# Shaping a nanobody against a Mut7-C RNAse domain protein

The starting design is a 121-residue nanobody that meets its target, a Mut7-C RNAse domain-containing protein from candidate phyla bacteria, mainly through its CDR3 loop.

Target sequence: MPNRKRSPAFVADAMLGKLTRWLRLLGAKVFFSESKNDDDAIKQAVKEKAVLLTRNEALAQKAGDYAKTVLFKTNDSFEQLRIVMRKFGLKANGAQSFALCPKCGGKIKRIVKAKVESRVFPRVFEQQRLFWACGKCKQIYWKGSHFKKITKKLEAIKRNASNRKTK

Starting nanobody: QVQLQESGGGLVQAGGSLRLSCTYSGQTSNINELGWFRQAPGKERETVATITVDKGKPQYADAVKGRFTISRDNAKDTVYLEMNSLKPEDTAVYYCASLSRGGLDLGSINWGQGTQVTVSS

Computed backbone of the complex, before any changes:
């Protein structure tokens, strides 16, 4: 098998909307379940061989041996993201990053700046040089000036946990 | 996500006035700028007016300067477009939009469904 590690797909329940968007931006495939029926989320996790993400302890217990499950004790989506990144080796600047639309999970690609002039605010068009578009939902994205700093902060927290052994 | 709902469109005679409203909700703390855009039949969507959230600084397309006013009511989470001295060429679907900076400082735009403005001669 290849030595390179890839993240699994995920199933996220309706309470994990922010986490879903962030995982997609980091290149993870996430099936977002809008169903209130616990069995639907479990069935999808089994079908897709995906990890079930939830804050619902009863759902996690019911999933049992059917699907690998992560139960969050916190409702802080940034902390949830760090947990998933650590457990599954996701990286903010990895090869799969910025490939999936945070909104819909479709593929995003670079788009020529001239083609977005009518689709963004004039100030954004003047200030930004690089744009991405989702082929599915047509959403336009660009990276803010703090994008690199924030993604480094996510990676630094992971490295800080490793550095605790040096004491 | 930000949700946007336009209202106030309709039929008006040339020289008349109309006020559009757009109520925004959801993750509104991430909104940096609000705007009105329009799309006439067979044409591309174009900017009409924008307003920054922090300073309330408006910007207008040349075709509407002096006739249209964008404003914002923070207490009602509503942005307005007051349209005066309307011309038949102002006929279009008008869209409200929000410019947001979400998690990881990713910029994106949310669009309303649009409201029709028809200016008869």

Numbering is sequential along each chain, not by an antibody scheme. Every structure and effect on binding here is computed, not measured.

CDR3 runs along the target's Gln139–Gly144 stretch, making backbone hydrogen bonds. The binder's Glu33, Phe37, Thr50, Ala97, Leu99 and Ile109 surround the target's Phe121, while its Leu104 and Leu106 reach the target's Leu25. Each round applies swaps to the best design so far, called the template.

## Round 1

Problem: Does Glu33Met + Ala97Gly + Leu99Met hurt predicted binding?

Solution: No, it is essentially unchanged, and the template stays. Met33 gives up the salt bridge to the target's Arg123 but packs against it, and Gly97 nearly loses the target's Phe121. Met99 keeps leucine's contacts, suggesting that a flexible hydrophobic chain can substitute here.

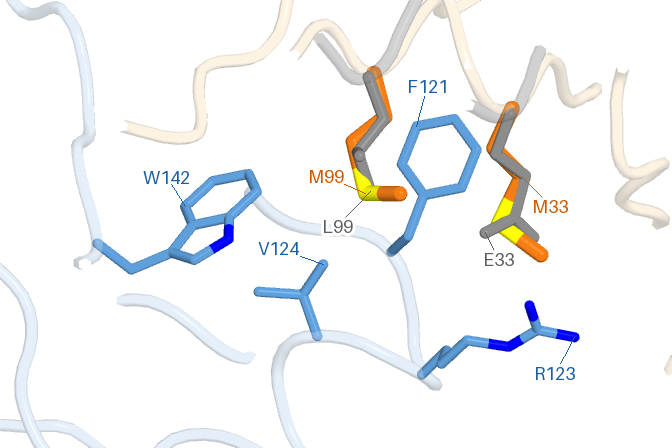
Leu99Met and Glu33Met near the target's Phe121, Arg123, Val124 and Trp142, with old side chains gray, new ones orange and target residues blue. In every panel, a dashed line is a polar contact in that particular model; the text counts only contacts that most of the models share.

## Round 2

Problem: Would you expect Leu99Trp + Arg101Pro + Ile109Tyr to destabilise the complex?

Solution: Yes, it is predicted to be far less stable, so the swaps are dropped. Leu99 and Ile109 both lay against the target's Phe121 and Trp142, but the variant cannot be placed reliably. Larger rings may crowd that space, or proline may distort CDR3.

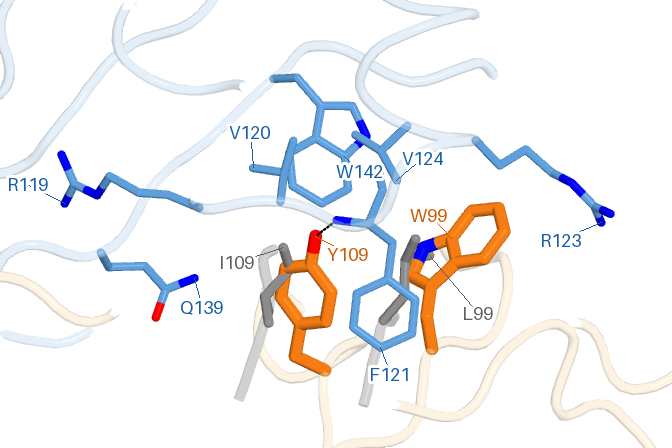
Ile109Tyr and Leu99Trp beside the target's Val120, Phe121, Val124 and Trp142.

## Round 3

Problem: What is the net effect on binding when the template receives Gly107Tyr?

Solution: A predicted gain, giving a new template. Position 107 keeps its backbone hydrogen bond with the target's Trp142, and the added ring lies against that residue and Gly144. Tyrosine probably covers surface that glycine left bare.

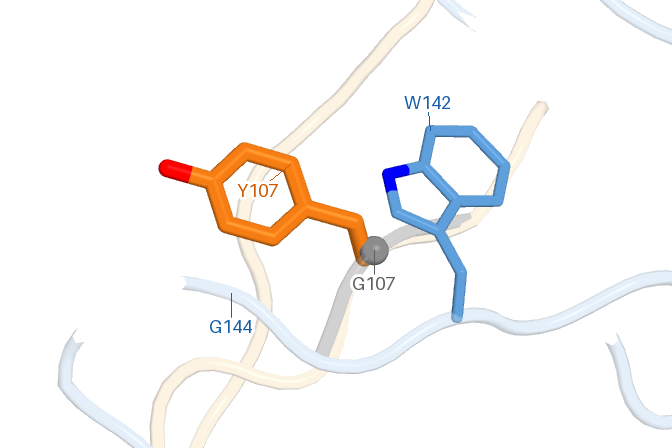
Gly107Tyr beside the target's Trp142 and Gly144.

## Round 4

Problem: Does Gln59Val + Leu104Phe + Asp105Ser improve complementarity with the target?

Solution: No, modelled binding worsens greatly, and the template stands. Phe104 reaches beyond the target's Leu25 to Trp22, Phe147, Ile150 and other hydrophobic residues. Ser105, however, loses aspartate's hydrogen bonds to the target's Ser145–Phe147 backbone, while position 59 had little contact to lose. No swap can be singled out, but broader packing does not guarantee a gain.

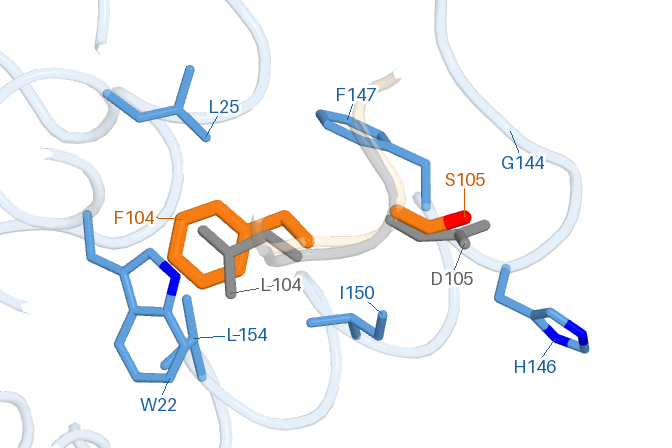
Leu104Phe and Asp105Ser among the target's Trp22, Leu25, His146, Phe147 and Ile150.

## Round 5

Problem: Determine whether predicted binding rises after Ser108Ala.

Solution: No, it falls sharply, so serine stays. Alanine touches the target's Gln139 and Tyr141 just as serine did, while the binder's Leu106 trades the target's Lys143 for Pro102. The hydroxyl may matter beside this strand, but the contacts do not explain so large a loss.

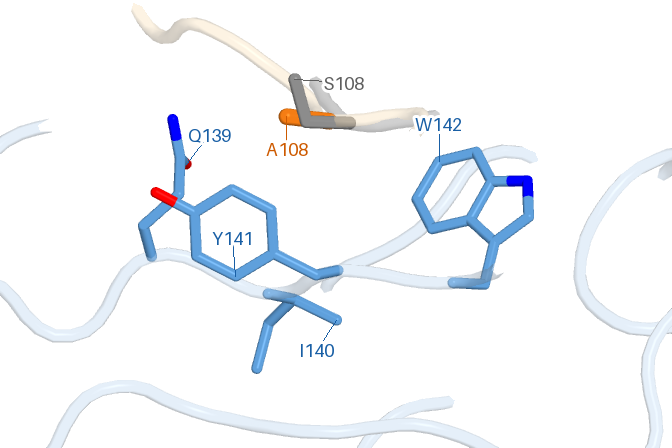
Ser108Ala beside the target's Gln139–Trp142 strand.

## Round 6

Problem: In deciding what to keep, should we expect Gln27Glu + Gly35Tyr + Thr52Trp to bind worse than the template?

Solution: Yes, it is predicted to bind worse and is set aside. Glu27 gains a salt bridge with the target's Arg21, and Trp52 finds no lasting partner. Tyr35 meets the target's Phe121, but the binder's Glu33 and Thr50 lose that ring, and its Thr47 loses the target's Pro122. Tyrosine may be displacing its neighbours.

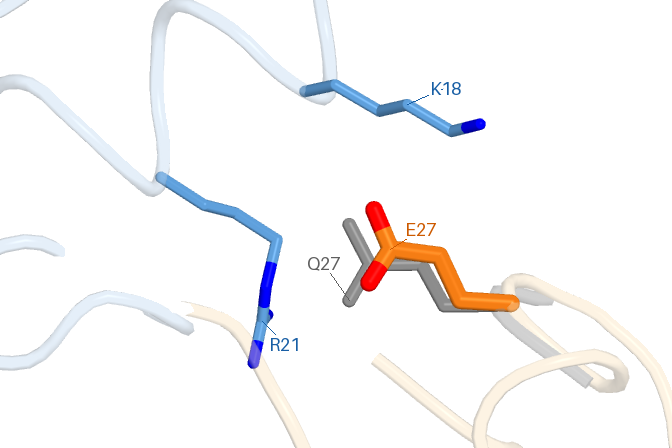
Gln27Glu near the target's Lys18 and Arg21, with the old binder laid onto the new pose.

## Round 7

Problem: Does Thr50Phe + Leu106Gly + Ser108Gly hurt predicted binding?

Solution: Yes, severely, and the template is retained. Leu106 rested on the target's Leu25, Phe98 and Tyr141, and Ser108 on its Gln139 and Tyr141; neither glycine holds a contact. Although Phe50 adds the target's Pro122, the binder shifts and its Asp105 loses the backbone bond to the target's Gly144. The glycines plausibly remove anchors and loosen the loop.

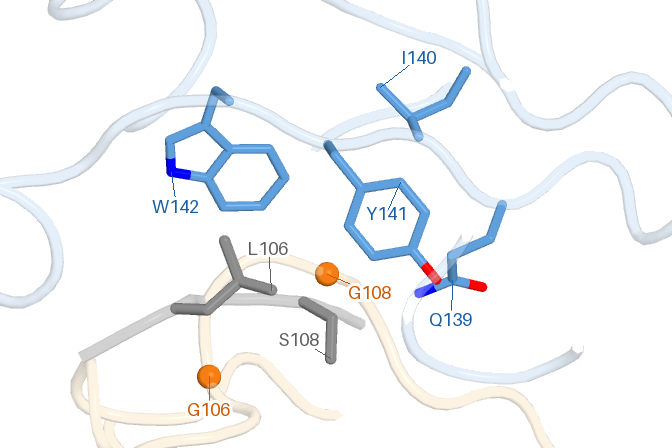
Leu106Gly and Ser108Gly along the target's Gln139–Trp142, with the old binder laid onto the new pose.

## Round 8

Problem: Would you expect Leu34Phe + Gly35Tyr + Ile109Trp to destabilise the complex?

Solution: Yes, the model makes it much less stable, so nothing carries forward. Trp109 keeps isoleucine's partners, and Phe34 makes no sustained contact. As in round 6, Tyr35 reaches the target's Phe121 while the binder's Glu33, Thr47 and Thr50 lose their packing. The repetition suggests crowding at position 35, though that swap is never tested alone.

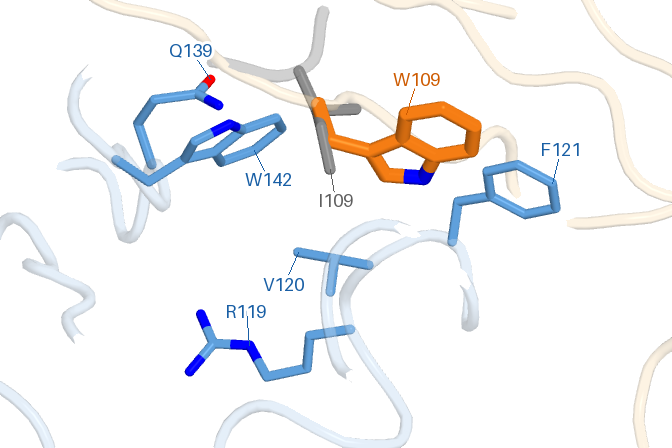
Ile109Trp beside the target's Val120, Phe121, Gln139 and Trp142.

## Round 9

Problem: What is the net effect on binding of Leu99Glu + Gly103Leu + Leu104Pro?

Solution: A computed gain, and this becomes the template. Glu99 keeps leucine's packing on the target's Phe121, Val124 and Trp142 and adds a salt bridge to its Arg123. Leu103 lies against the target's Arg21, Trp22 and Leu25, a helix that glycine only grazed. Pro104 moves to the target's Trp22 and may stiffen the loop. Any of these could contribute.

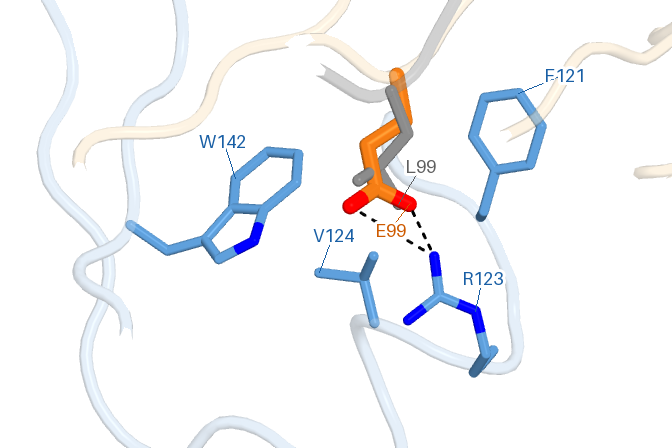
Leu99Glu beside the target's Phe121, Arg123, Val124 and Trp142.

## Round 10

Problem: Does Leu106Trp improve complementarity with the target?

Solution: No, predicted binding worsens, and leucine remains. Tryptophan still touches the target's Leu25 and Tyr141 but loses its Phe98 and Phe147. The broad, rigid ring probably cannot settle into this hydrophobic pocket as leucine does.

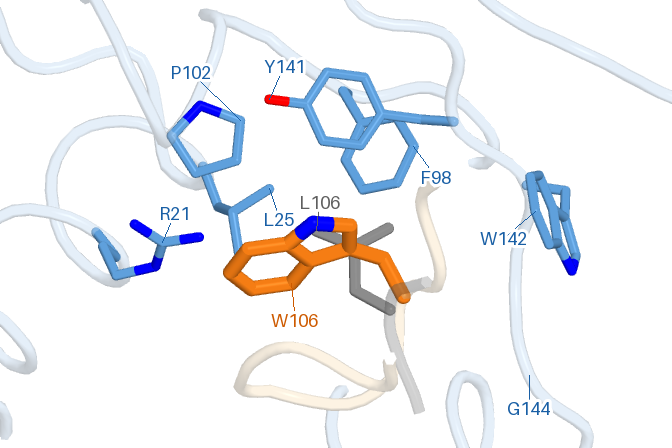
Leu106Trp near the target's Leu25, Phe98 and Tyr141.

## Round 11

Problem: Determine whether predicted binding rises after Leu34Asp + Thr50Ser + Asp105Asn.

Solution: No, it stays about level, and the template is unchanged. Position 34 remains marginal, and Ser50 still meets the target's Phe121. Asn105 preserves aspartate's packing and its bonds to the target's Gly144–His146 backbone, losing the one to Phe147. A negative charge seems unnecessary at 105.

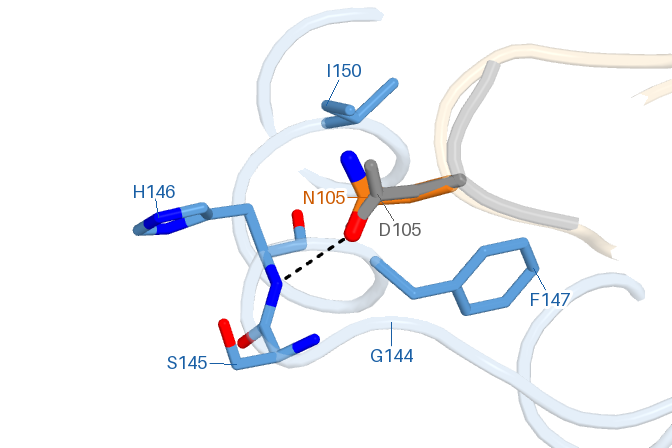
Asp105Asn beside the target's Gly144–Phe147 and Ile150.

## Round 12

Problem: Should we expect the Asp105Gly variant to bind worse than the template?

Solution: No, it is predicted to bind about equally, and aspartate stays. Gly105 loses the side-chain packing, yet its backbone still hydrogen-bonds to the target's Gly144 and His146. The main chain apparently does the essential work. This weakens the case against Ser105 in round 4, although that template differed.

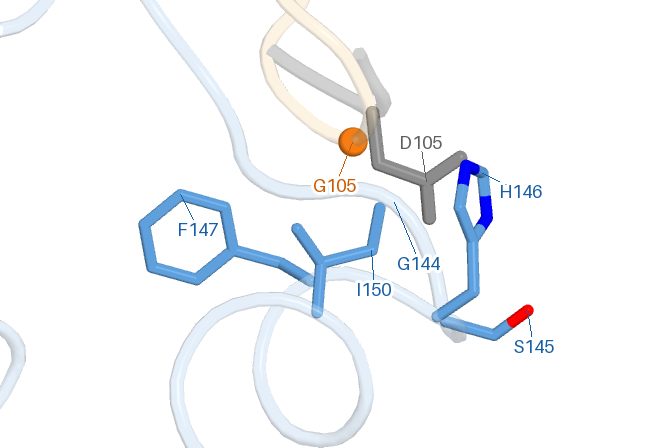
Asp105Gly beside the target's Gly144–Phe147 and Ile150.

## Round 13

Problem: Does Glu99Leu hurt predicted binding?

Solution: Yes, greatly, so glutamate is kept. Leucine packs against the same target residues, Phe121, Val124 and Trp142, but cannot form the salt bridge with Arg123. This lone reversal shows that Glu99 matters in this template, most likely through its charge.

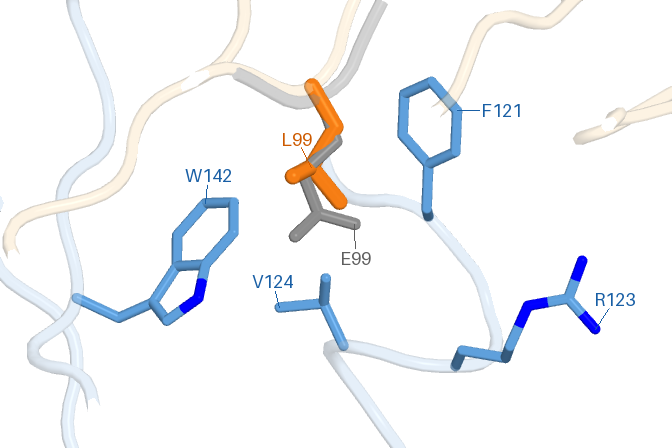
Glu99Leu beside the target's Phe121, Arg123, Val124 and Trp142.

## Round 14

Problem: Would you expect Glu33Ala + Gly102Val + Ile109Val to destabilise the complex?

Solution: No, the complex is predicted to be more stable, and the variant becomes the template. Ala33 still touches the target's Phe121 but surrenders its salt bridge to Arg123, perhaps affordable with the binder's Glu99 present. Val102, replacing a barely engaged glycine, packs on the target's Pro102 and Tyr141 and hydrogen-bonds through its backbone to Arg21.

Val109 regains the target's Trp142, and the binder's Ser108 now hydrogen-bonds to the target's Gln139 and Ile140. The credit cannot be divided among the swaps.

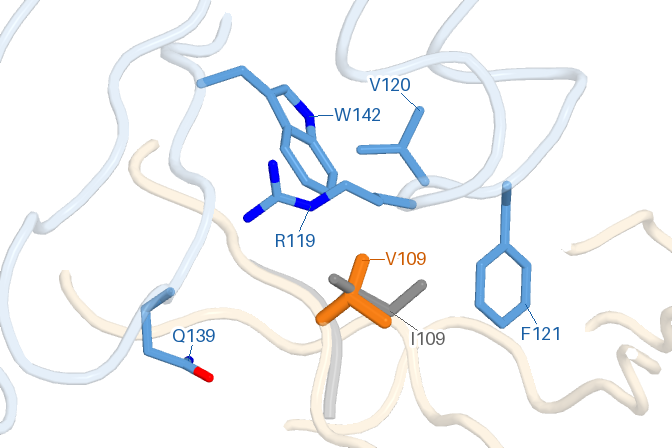
Ile109Val beside the target's Val120, Phe121, Gln139 and Trp142.

## Round 15

Problem: What is the net effect on binding of Leu103Lys?

Solution: A large predicted loss, so leucine stays. Lysine still touches the target's Arg21 and Trp22, but its positive charge may be unwelcome near Arg21 and Lys18. The loop also loosens nearby: the binder's Val102 loses the target's Tyr141, and its Leu106 loses the target's Phe147.

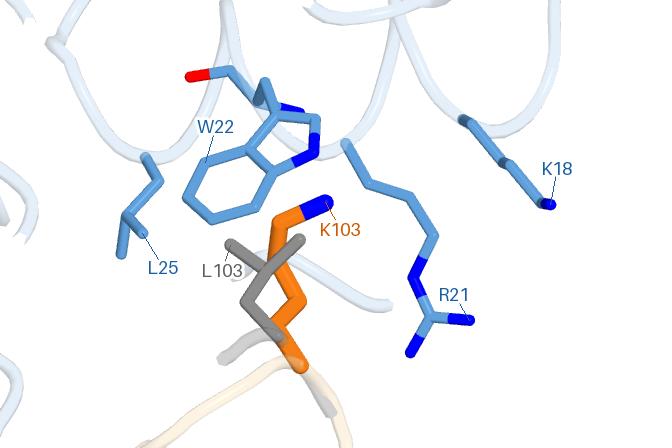
Leu103Lys beside the target's Lys18, Arg21, Trp22 and Leu25.

## What the target wants

The best design is that of round 14, carrying Glu33Ala + Leu99Glu + Gly102Val + Gly103Leu + Leu104Pro + Gly107Tyr + Ile109Val. It has a confidently modelled interface and is predicted to bind far better than the start.

Final nanobody: QVQLQESGGGLVQAGGSLRLSCTYSGQTSNINALGWFRQAPGKERETVATITVDKGKPQYADAVKGRFTISRDNAKDTVYLEMNSLKPEDTAVYYCASESRVLPDLYSVNWGQGTQVTVSS

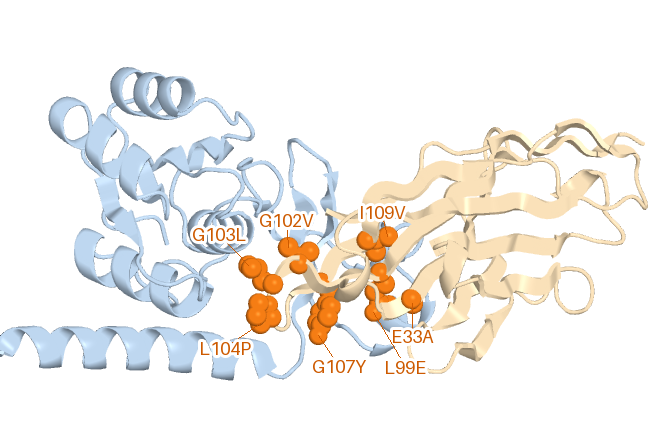
The final complex, target pale blue and binder pale orange, with side chains that differ from the start as orange spheres.

The predictions favor a CDR3 whose backbone bonds to the target's Gln139, Trp142 and Gly144. Along it, they favor tyrosine at binder position 107 against the target's Trp142, serine at 108, and leucine at 106 in the pocket of the target's Leu25, Phe98, Tyr141 and Phe147. They also favor glutamate at 99, paired with the target's Arg123, and leucine at 103, against its Arg21 and Trp22. Valine at 102 and 109, proline at 104 and alanine at 33 are supported only in combination, while the side chain at 105 is comparatively free.

The predictions argue against lysine at 103, alanine at 108 and tryptophan at 106. Less certainly, they discourage glycines at 106 and 108 and bulky rings at 35, 99 or 109, where the binder already fits closely around the target's Phe121.